Nanobody substitutions at the surface of a GUN4 domain

A glutamine on one helix of the target, a GUN4 domain-containing protein from Oscillatoriales, sits at the heart of this site. The starting nanobody gathers its CDR1 and CDR2 loops around that residue, while CDR3 reaches toward a neighboring helix and the end of the target chain.

Target sequence: MTGETPLPSRYHQLREFLDRQNWRAADRETKRLMLQIMAKETLGHWTSADYREFPCEDIQILDQLWVSSSRGRFGFSVQQQIYQSLAGPNVINTAICEAFGERLGWRVNGNWLYYNELRFSLQAPPGNLPWFGVSKPPANSLNLLEKIFVETADFLDVLTGGTSYKDKGECLMGGSLYFGAFSAFTLKRCNL

Starting nanobody sequence: EVQLQASGGGLVQAGGSLRLSCAASGRTSNIYAMAWFRQAPGKEREFVTAIFRIVGITSYTDSVKGRFTISRDNAKNTVYLEMNSLKPEDTAVYYCATRARAGIFDIENEKDYDYWGQGTQVTVSS

Structure prediction before any mutation:
């Protein structure tokens, strides 16, 4: 193999899912990898430091896997271009967050979709995947009732065939607001 | 400000082989993908093949699949095109191109590539 660097083995499962166009499994594996790389599996989400410290080589691998498998339709760099067309340099506000959600198809007719309402197909809008799944509330910010609700929503998702109550998007809680931080502190830092 | 130098073209008989190379210099740190396009006399330039720099994933136009192989040497910022079982219809000027920006990207659309080499002539005789 002349001059090629092998894809690190931790990415082999993601590549297989993407090669088979198993978009849902690919999206879940992407979240798992991002948490694993920052040792945040137990916490279940990134802290503010993780946005600034996530390795650029890993975000570049993740992006190129998604872009190449979707013929340029999905990937963090696709989302970054769309975000920057709406936000301009380093502007984060509610109107931009909502417009971004509409453009990606995370928000439809003014309503944030639940994760299981996504299409998981190439017919979805450009940038619809990956979902920025590290945006869940920190466990230490949930009271007991909220924790029961989140766990019940996962159970109801199984029963209802794909509606997830825990992933109902809102600008403060949805992927769009956290994408602004991701855009500024991870993607831009890593030239995406 | 990426400069591309394509080389390796020439005259070859049908069934023969050639190896093209494209060396990139200048601001190469942001190269996202590199591609080969070709333009036959009197025809529009068409996509041949591309490779993503980091992950090494490749794409090929249908008429060259199984005959052409693109590869890369990231340490040298160079891509290669191994062309086997050449046919007269492969006769063209072959151009290398780079995508140096991220974002929405149609890998087969020449307008999505930022920098272009001068080209190298490939002539396949009967």
């Amino acid at each position: 193999m002349t001059g090629e660097t092998p894809l690190p083995s931790r990415y082999h499962q993601l590549r297989e899912f993407l090669d088979r166009q198993n978009w849902r499994a690919a999206d879940r594996e992407t979240k798992r990898l991002m948490l694993q790389i920052m040792a945040k599996e137990t916490l279940g989400h990134w802290t503010s430091a993780d946005y600034r410290e996530f390795p650029c080589e890993d975000i570049q691998i993740l992006d190129q896997l998604w872009v190449s498998s979707s013929r340029g339709r999905f990937g963090f760099s696709v989302q970054q271009q769309i975000y920057q067309s709406l936000a301009g340099p380093n502007v984060i506000n509610t109107a931009i967050c909502e417009a971004f959600g509409e453009r990606l198809g995370w928000r439809v007719n003014g309503n944030w979709l639940y994760y299981n309402e996504l299409r998981f197909s190439l017919q979805a809008p450009p940038g619809n995947l990956p979902w920025f799944g590290v945006s869940k509330p920190p466990a230490n910010s949930l009271n007991l009732l909220e924790k029961i609700f989140v766990e019940t929503a996962d159970f109801l998702d199984v029963l209802t065939g794909g509606t997830s109550y825990k992933d109902k998007g809102e600008c403060l809680m949805g992927g769009s607001l956290y994408f602004g931080a991701f855009s500024a502190f991870t993607l831009k830092r890593c030239n995406l | 400000e990426v400069q591309l130098q394509a080389s390796g073209g020439g005259l070859v008989q049908a069934g023969g082989s050639l190896r093209l190379s494209c060396a990139a210099s200048g601001r190469t740190s942001n190269i996202y993908a590199m591609a080969w396009f070709r333009q036959a006399p009197g025809k529009e330039r068409e996509f041949v093949t591309a490779i993503f720099r980091i992950v090494g994933i490749t794409s090929y136009t249908d008429s060259v699949k199984g005959r052409f192989t693109i590869s890369r040497d990231n340490a040298k910022n160079t891509v290669y095109l191994e062309m086997n079982s050449l046919k007269p219809e492969d006769t063209a000027v072959y151009y290398c191109a780079t995508r140096a920006r991220a974002g929405i990207f149609d890998i087969e659309n020449e307008k999505d590539y930022d920098y272009w080499g001068q080209g190298t002539q490939v002539t396949v005789s009967s």

Residues are numbered sequentially along each chain, not by an antibody scheme. Every structure here is predicted, and every effect comes from a computed assessment of the interface rather than a measurement. Each mutant is made from the baseline, meaning the best design so far, and is compared with it.

1. Q: The nanobody's Phe52, in CDR2, lies against the target's Gln64, Val67 and Ser68. What does Phe52Leu do? A: The mutant is expected to be a weaker binder, and the starting design remains the baseline. The prediction cannot place it reliably on the target, so its contacts are unknown. Leucine is still hydrophobic, but it probably cannot cover this stretch of helix as a broad, flat ring does.

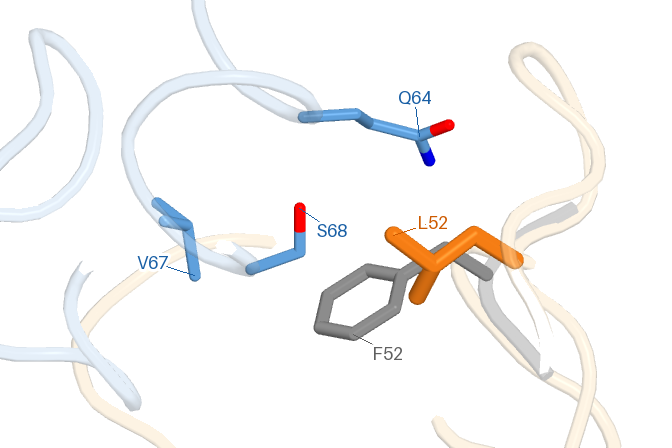
Phe52Leu is shown with the old side chain in gray, the new one in orange, and the target's Gln64, Val67 and Ser68 in blue. Dashes in these pictures mark polar contacts in a single prediction; some don't hold up in repeat predictions, and the text doesn't count them.

2. Q: In CDR3, Phe105 only grazes the target's Arg71 and Gly72. How does Phe105Ile fare? A: A stronger binder is expected, and Ile105 joins the baseline. Isoleucine brushes the same loop residues and also the target's Val67. A more compact side chain may fit this edge of the site more easily, although such light contacts do not establish the reason.

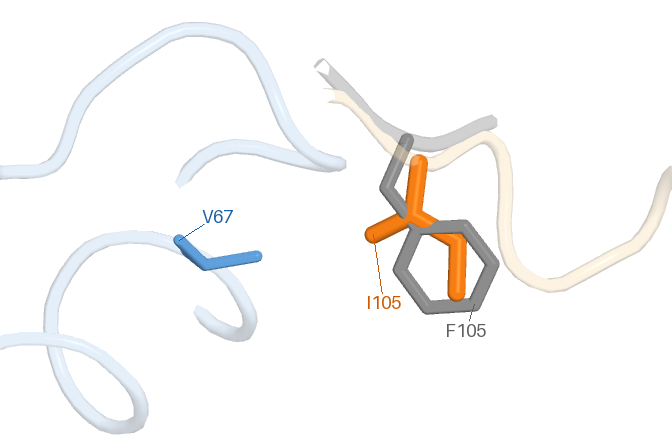
Phe105Ile is shown beside the target's Val67.

3. Q: With Ile105 in place, the nanobody's Phe52 still rests on the target's Gln64, Val67 and Ser68. What does Phe52Leu do in this setting? A: It is expected to give a far weaker binder, so Phe52 stays. Again no dependable arrangement of the complex emerges. A loss in both backgrounds suggests that the ring's size or shape matters, beyond its being nonpolar.

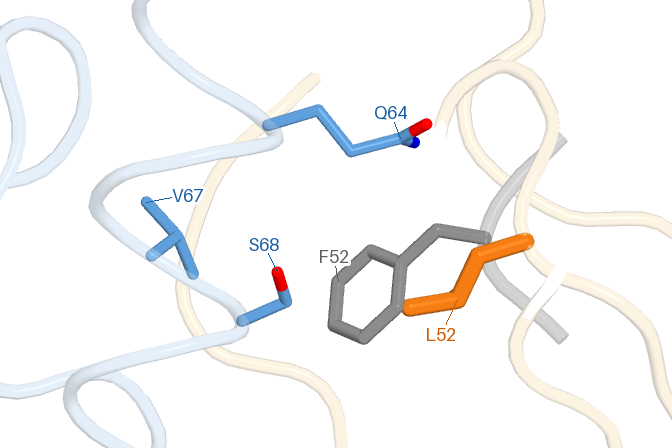
Phe52Leu is shown against the target's Gln64, Val67 and Ser68.

4. Q: In the current baseline, Gly103 of CDR3 makes only faint contact with the target's Ser77 and Gln81. What follows from Gly103Ile? A: This mutant is expected to be a much weaker binder and is set aside. Its position on the target is uncertain. A branched side chain may crowd the target helix, or it may prevent a backbone turn that glycine permits.

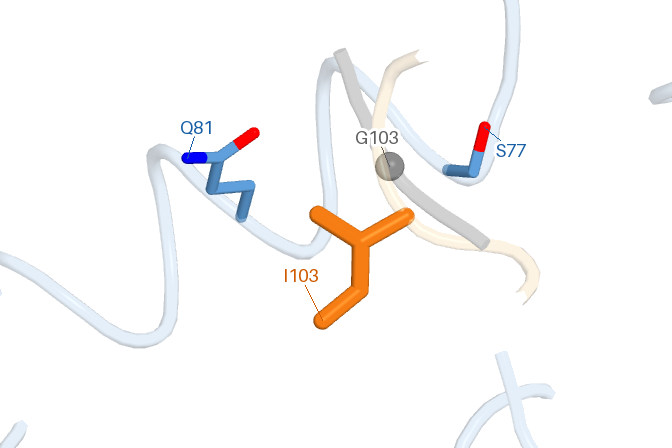
Gly103Ile is shown near the target's Ser77 and Gln81.

5. Q: Ile104, in CDR3, sits against the target's Val78 and Gln81 and has a backbone hydrogen bond to the latter. What is the effect of Ile104Gln? A: The result is expected to be a far stronger binder, and Gln104 is carried forward with Ile105. Glutamine keeps the Val78 contact and the backbone bond, though it no longer packs against Gln81. Next door, the nanobody's Gly103 regains a backbone hydrogen bond to the target's Ser77 that the starting design has. A flexible polar side chain, unbranched near the backbone, plausibly lets the loop settle better on this partly polar helix.

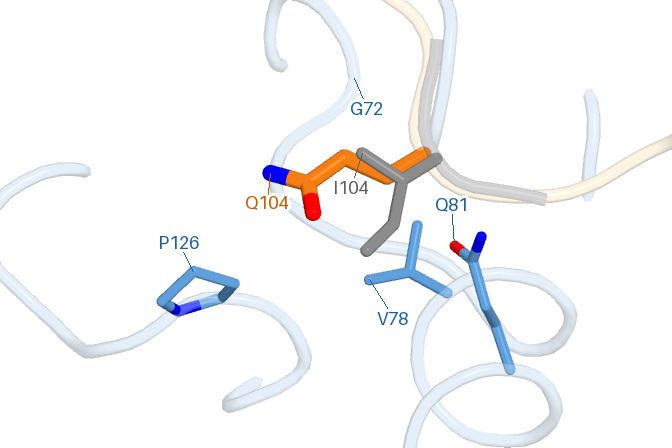
Ile104Gln is shown among the target's Gly72, Val78, Gln81 and Pro126.

6. Q: The nanobody's Gly103 now has its backbone hydrogen bond to the target's Ser77. How does Gly103Ser compare? A: A far weaker binder is expected, and the baseline keeps glycine. The modelled complex is too uncertain for its contacts to be read. Serine is small and polar, which suggests that the trouble with isoleucine here goes beyond bulk or greasiness.

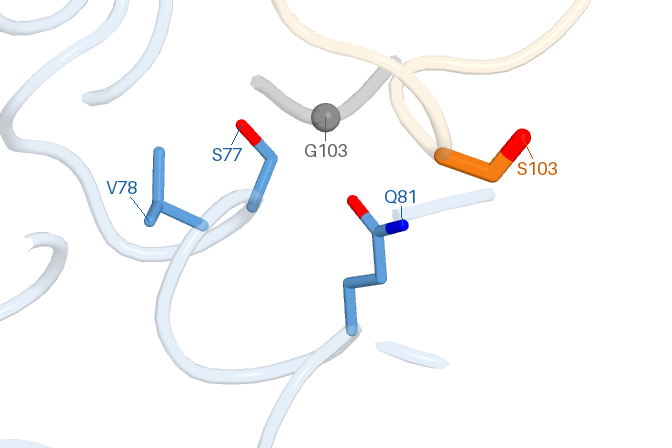
Gly103Ser is shown with the target's Ser77, Val78 and Gln81.

7. Q: What happens when Gly103Tyr puts an aromatic ring on the CDR3 residue whose backbone bonds to the target's Ser77? A: The mutant is expected to be a much weaker binder, leaving the baseline unchanged. It finds no trustworthy placement on the target. Tyrosine offers both packing surface and a hydroxyl, but the loop probably cannot accommodate it and still lie close to the helix.

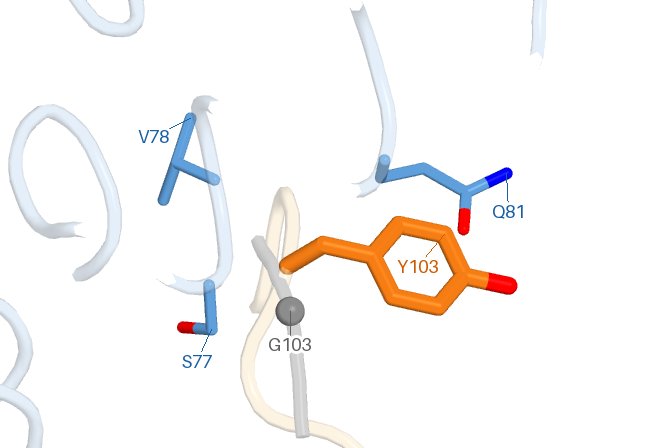
Gly103Tyr is shown alongside the target's Ser77, Val78 and Gln81.

8. Q: The nanobody's Gln104 leans on the target's Val78 and makes a backbone hydrogen bond to Gln81. What comes of Gln104Tyr? A: This substitution is expected to make a far weaker binder, so Gln104 is retained. Tyrosine preserves both interactions and adds packing against the target's Gly72, so the contacts alone do not explain the loss. A rigid ring may suit this spot less well than a slender, adaptable amide. Touching more of the target does not guarantee a better design.

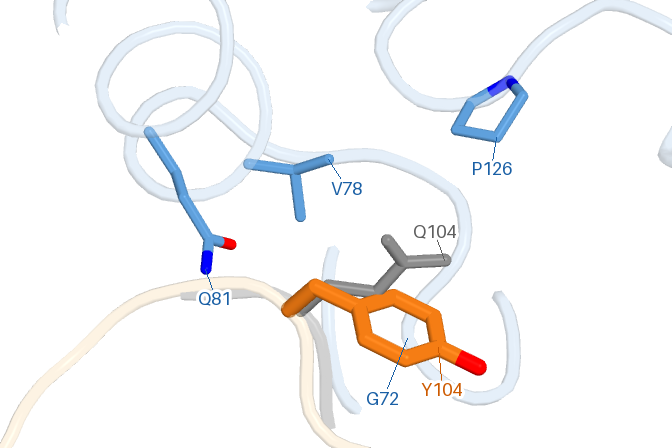
Gln104Tyr is shown among the target's Gly72, Val78, Gln81 and Pro126.

9. Q: Ile105 of CDR3 lightly brushes the target's Val67, Arg71 and Gly72. What does removing one carbon through Ile105Val do? A: The valine mutant is expected to be a much weaker binder, and Ile105 stays. Valine skims the same target residues, leaving no clear cause for so large an effect. Since isoleucine fares better than both the larger phenylalanine and the smaller valine, the position may have a narrow size preference, perhaps in shaping the loop.

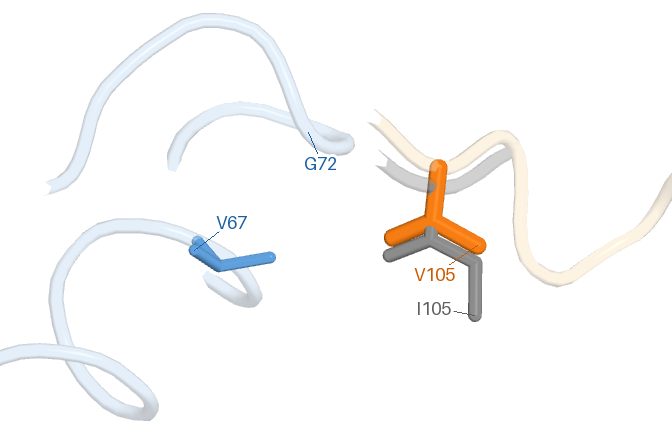
Ile105Val is shown near the target's Val67 and Gly72.

10. Q: Ala102, in CDR3, rests against Leu192, the target's terminal residue. How does Ala102Gly turn out? A: It is expected to be a stronger binder, and Gly102 enters the baseline beside Gln104 and Ile105. Glycine gives up the Leu192 packing and just reaches the target's Ser77, while the nanobody's Arg101 gains a hydrogen bond to the backbone of Leu192. Losing the methyl group may give the loop the room or flexibility to make that exchange.

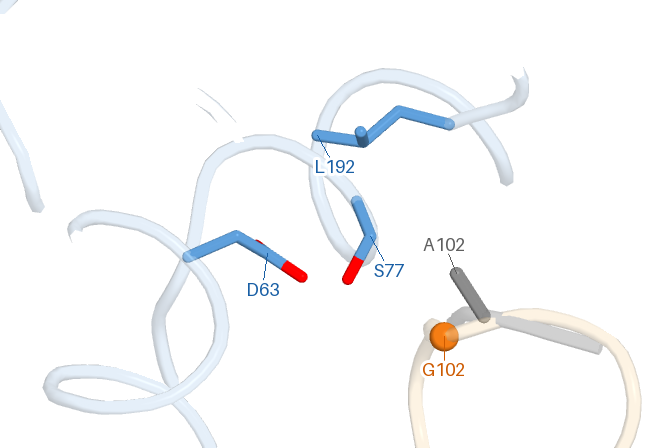
Ala102Gly is shown with the target's Asp63, Ser77 and Leu192.

11. Q: In this baseline, Val55 of CDR2 nestles among the target's Leu7, Ile61, Gln64 and Leu65, with a backbone hydrogen bond to Gln64. What does Val55Thr change? A: A weaker binder is expected, so valine remains. Threonine keeps the backbone bond and adds a further hydrogen bond to Gln64, but loses the packing against Leu65. The new bond probably does not repay the cost of placing a hydroxyl in a largely hydrophobic patch.

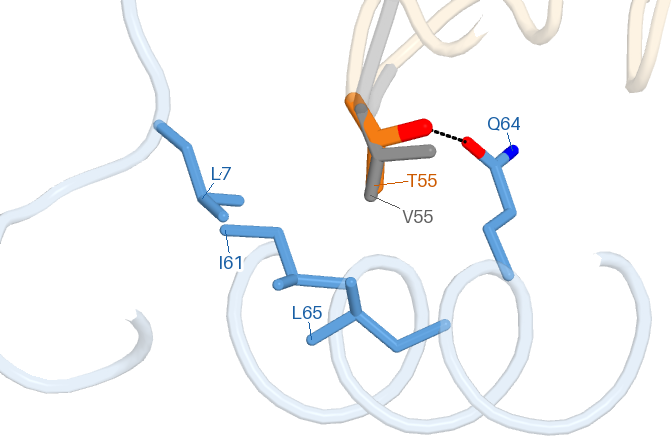
Val55Thr is shown among the target's Leu7, Ile61, Gln64 and Leu65.

12. Q: What does Val55Gln do to the same CDR2 contact with the target's Leu7, Ile61, Gln64 and Leu65? A: The mutant is expected to be a far weaker binder and is not kept. The nanobody shifts on the target, with Gln55 hydrogen bonding to the target's Asp19 and retaining only Leu65 of valine's partners. The nanobody's Tyr32 picks up packing against the target's Val67, but Tyr32 and Ile54 lose their backbone bonds to Gln64, and Phe52 stops packing against it. The longer polar side chain seems unable to fit the hydrophobic patch, disturbing the whole grip around Gln64.

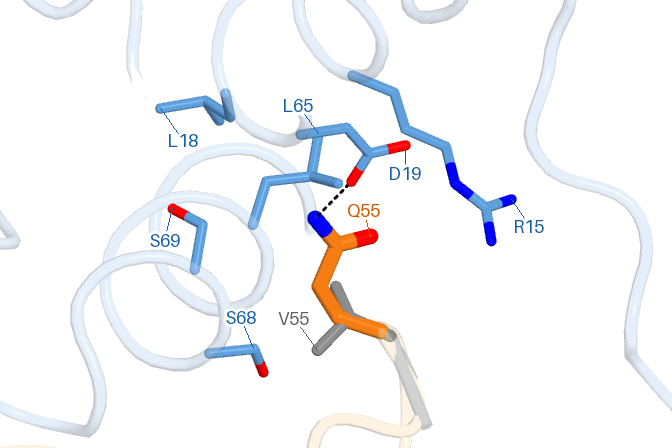
Val55Gln is shown with the old binder laid onto the new pose, near the target's Arg15, Leu18, Asp19, Leu65, Ser68 and Ser69.

13. Q: Now preceded by another glycine in CDR3, Gly103 still bonds through its backbone to the target's Ser77. How does Gly103Phe fare? A: The expectation is a much weaker binder, and Gly103 is preserved. No convincing binding position is predicted. Isoleucine, serine, tyrosine and phenylalanine all share this outcome, which points to a need for glycine's minimal size or backbone freedom.

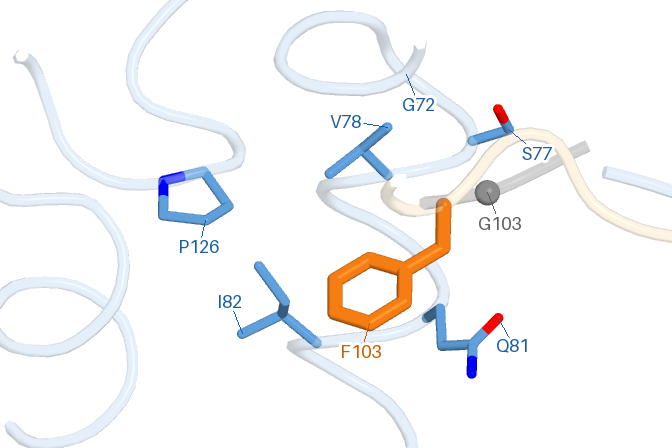
Gly103Phe is shown with the target's Gly72, Ser77, Val78, Gln81, Ile82 and Pro126.

14. Q: Arg53, in CDR2, makes glancing contact with the target's Gln64. What is the effect of Arg53Asn? A: This mutant is expected to be about as strong a binder as the baseline, which keeps Arg53. Asparagine touches Gln64 just as lightly. Arginine's length and positive charge apparently contribute little here, even though both of its neighbors in the loop press against the target.

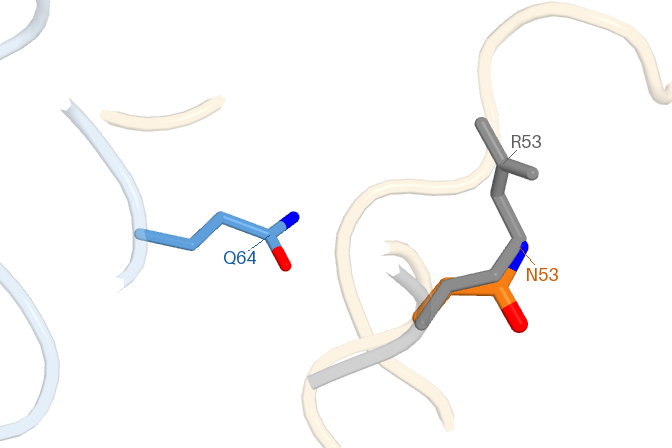
Arg53Asn is shown beside the target's Gln64.

15. Q: Tyr32 of CDR1 hydrogen bonds to the target's Asp63 and meets Gln64 through packing and a backbone hydrogen bond. What does Tyr32His do? A: It is expected to yield a far weaker binder, so Tyr32 stays. Histidine keeps the backbone bond but loses the Asp63 bond and the Gln64 packing. It bonds instead to the side chain and backbone of the target's Asn191, to which the nanobody's Ala100 also gains a backbone bond. Elsewhere in CDR3, Arg101 and Gly103 lose their bonds to the target's Leu192 and Ser77, and Gln104 loses the packing it has in this baseline against the target's Pro126. The shorter ring likely cannot reach Asp63, and the new bonds may draw CDR3 out of place.

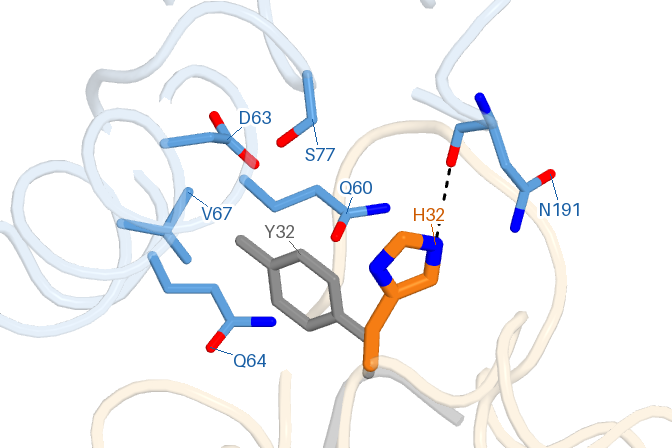
Tyr32His is shown with the target's Gln60, Asp63, Gln64, Val67, Ser77 and Asn191.

The best design overall carries Ala102Gly, Ile104Gln and Phe105Ile, all in CDR3. It is expected to be a far stronger binder than the starting nanobody, and its interface is predicted with confidence.

Final nanobody sequence: EVQLQASGGGLVQAGGSLRLSCAASGRTSNIYAMAWFRQAPGKEREFVTAIFRIVGITSYTDSVKGRFTISRDNAKNTVYLEMNSLKPEDTAVYYCATRARGGQIDIENEKDYDYWGQGTQVTVSS

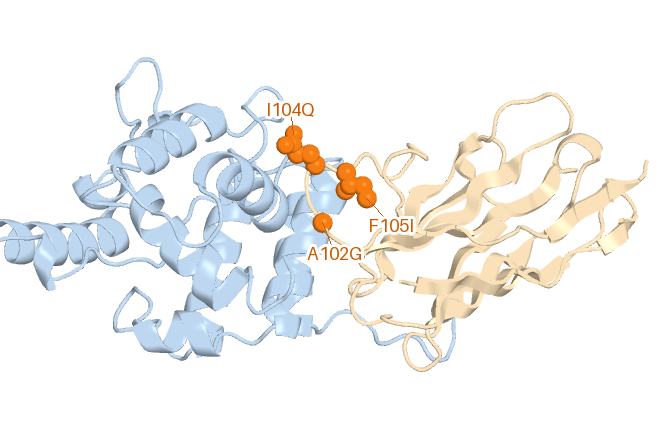
The whole final complex is shown with the target in pale blue, the binder in pale orange, and the side chains that differ from the start as orange spheres.

Against this target, the predictions favor a binder that surrounds Gln64 with packing and backbone hydrogen bonds. That means tyrosine at binder position 32 to reach the target's Asp63, phenylalanine at 52 to lie along the helix, and a compact hydrophobic valine at 55 for the target's Leu7, Ile61 and Leu65. Binder position 53 accepts arginine or asparagine. The binder's Ile54 and Ile57 add packing, and its framework Arg72 forms a salt bridge with the target's Glu4, though no mutant tests these residues.

In CDR3, the predictions favor glycines at 102 and 103, a flexible polar glutamine at 104 and a medium-sized isoleucine at 105. This loop hydrogen bonds to the target's Ser77, Gln81 and Leu192 and rests against Val78 and Pro126. The predictions argue against adding a side chain at 103, placing polar residues at 55, using aromatic rings at 104 or 105, and shrinking the favored residues at 32, 52 or 105. They also discourage gaining a hydrogen bond at the expense of packing on the target's Gln64 helix.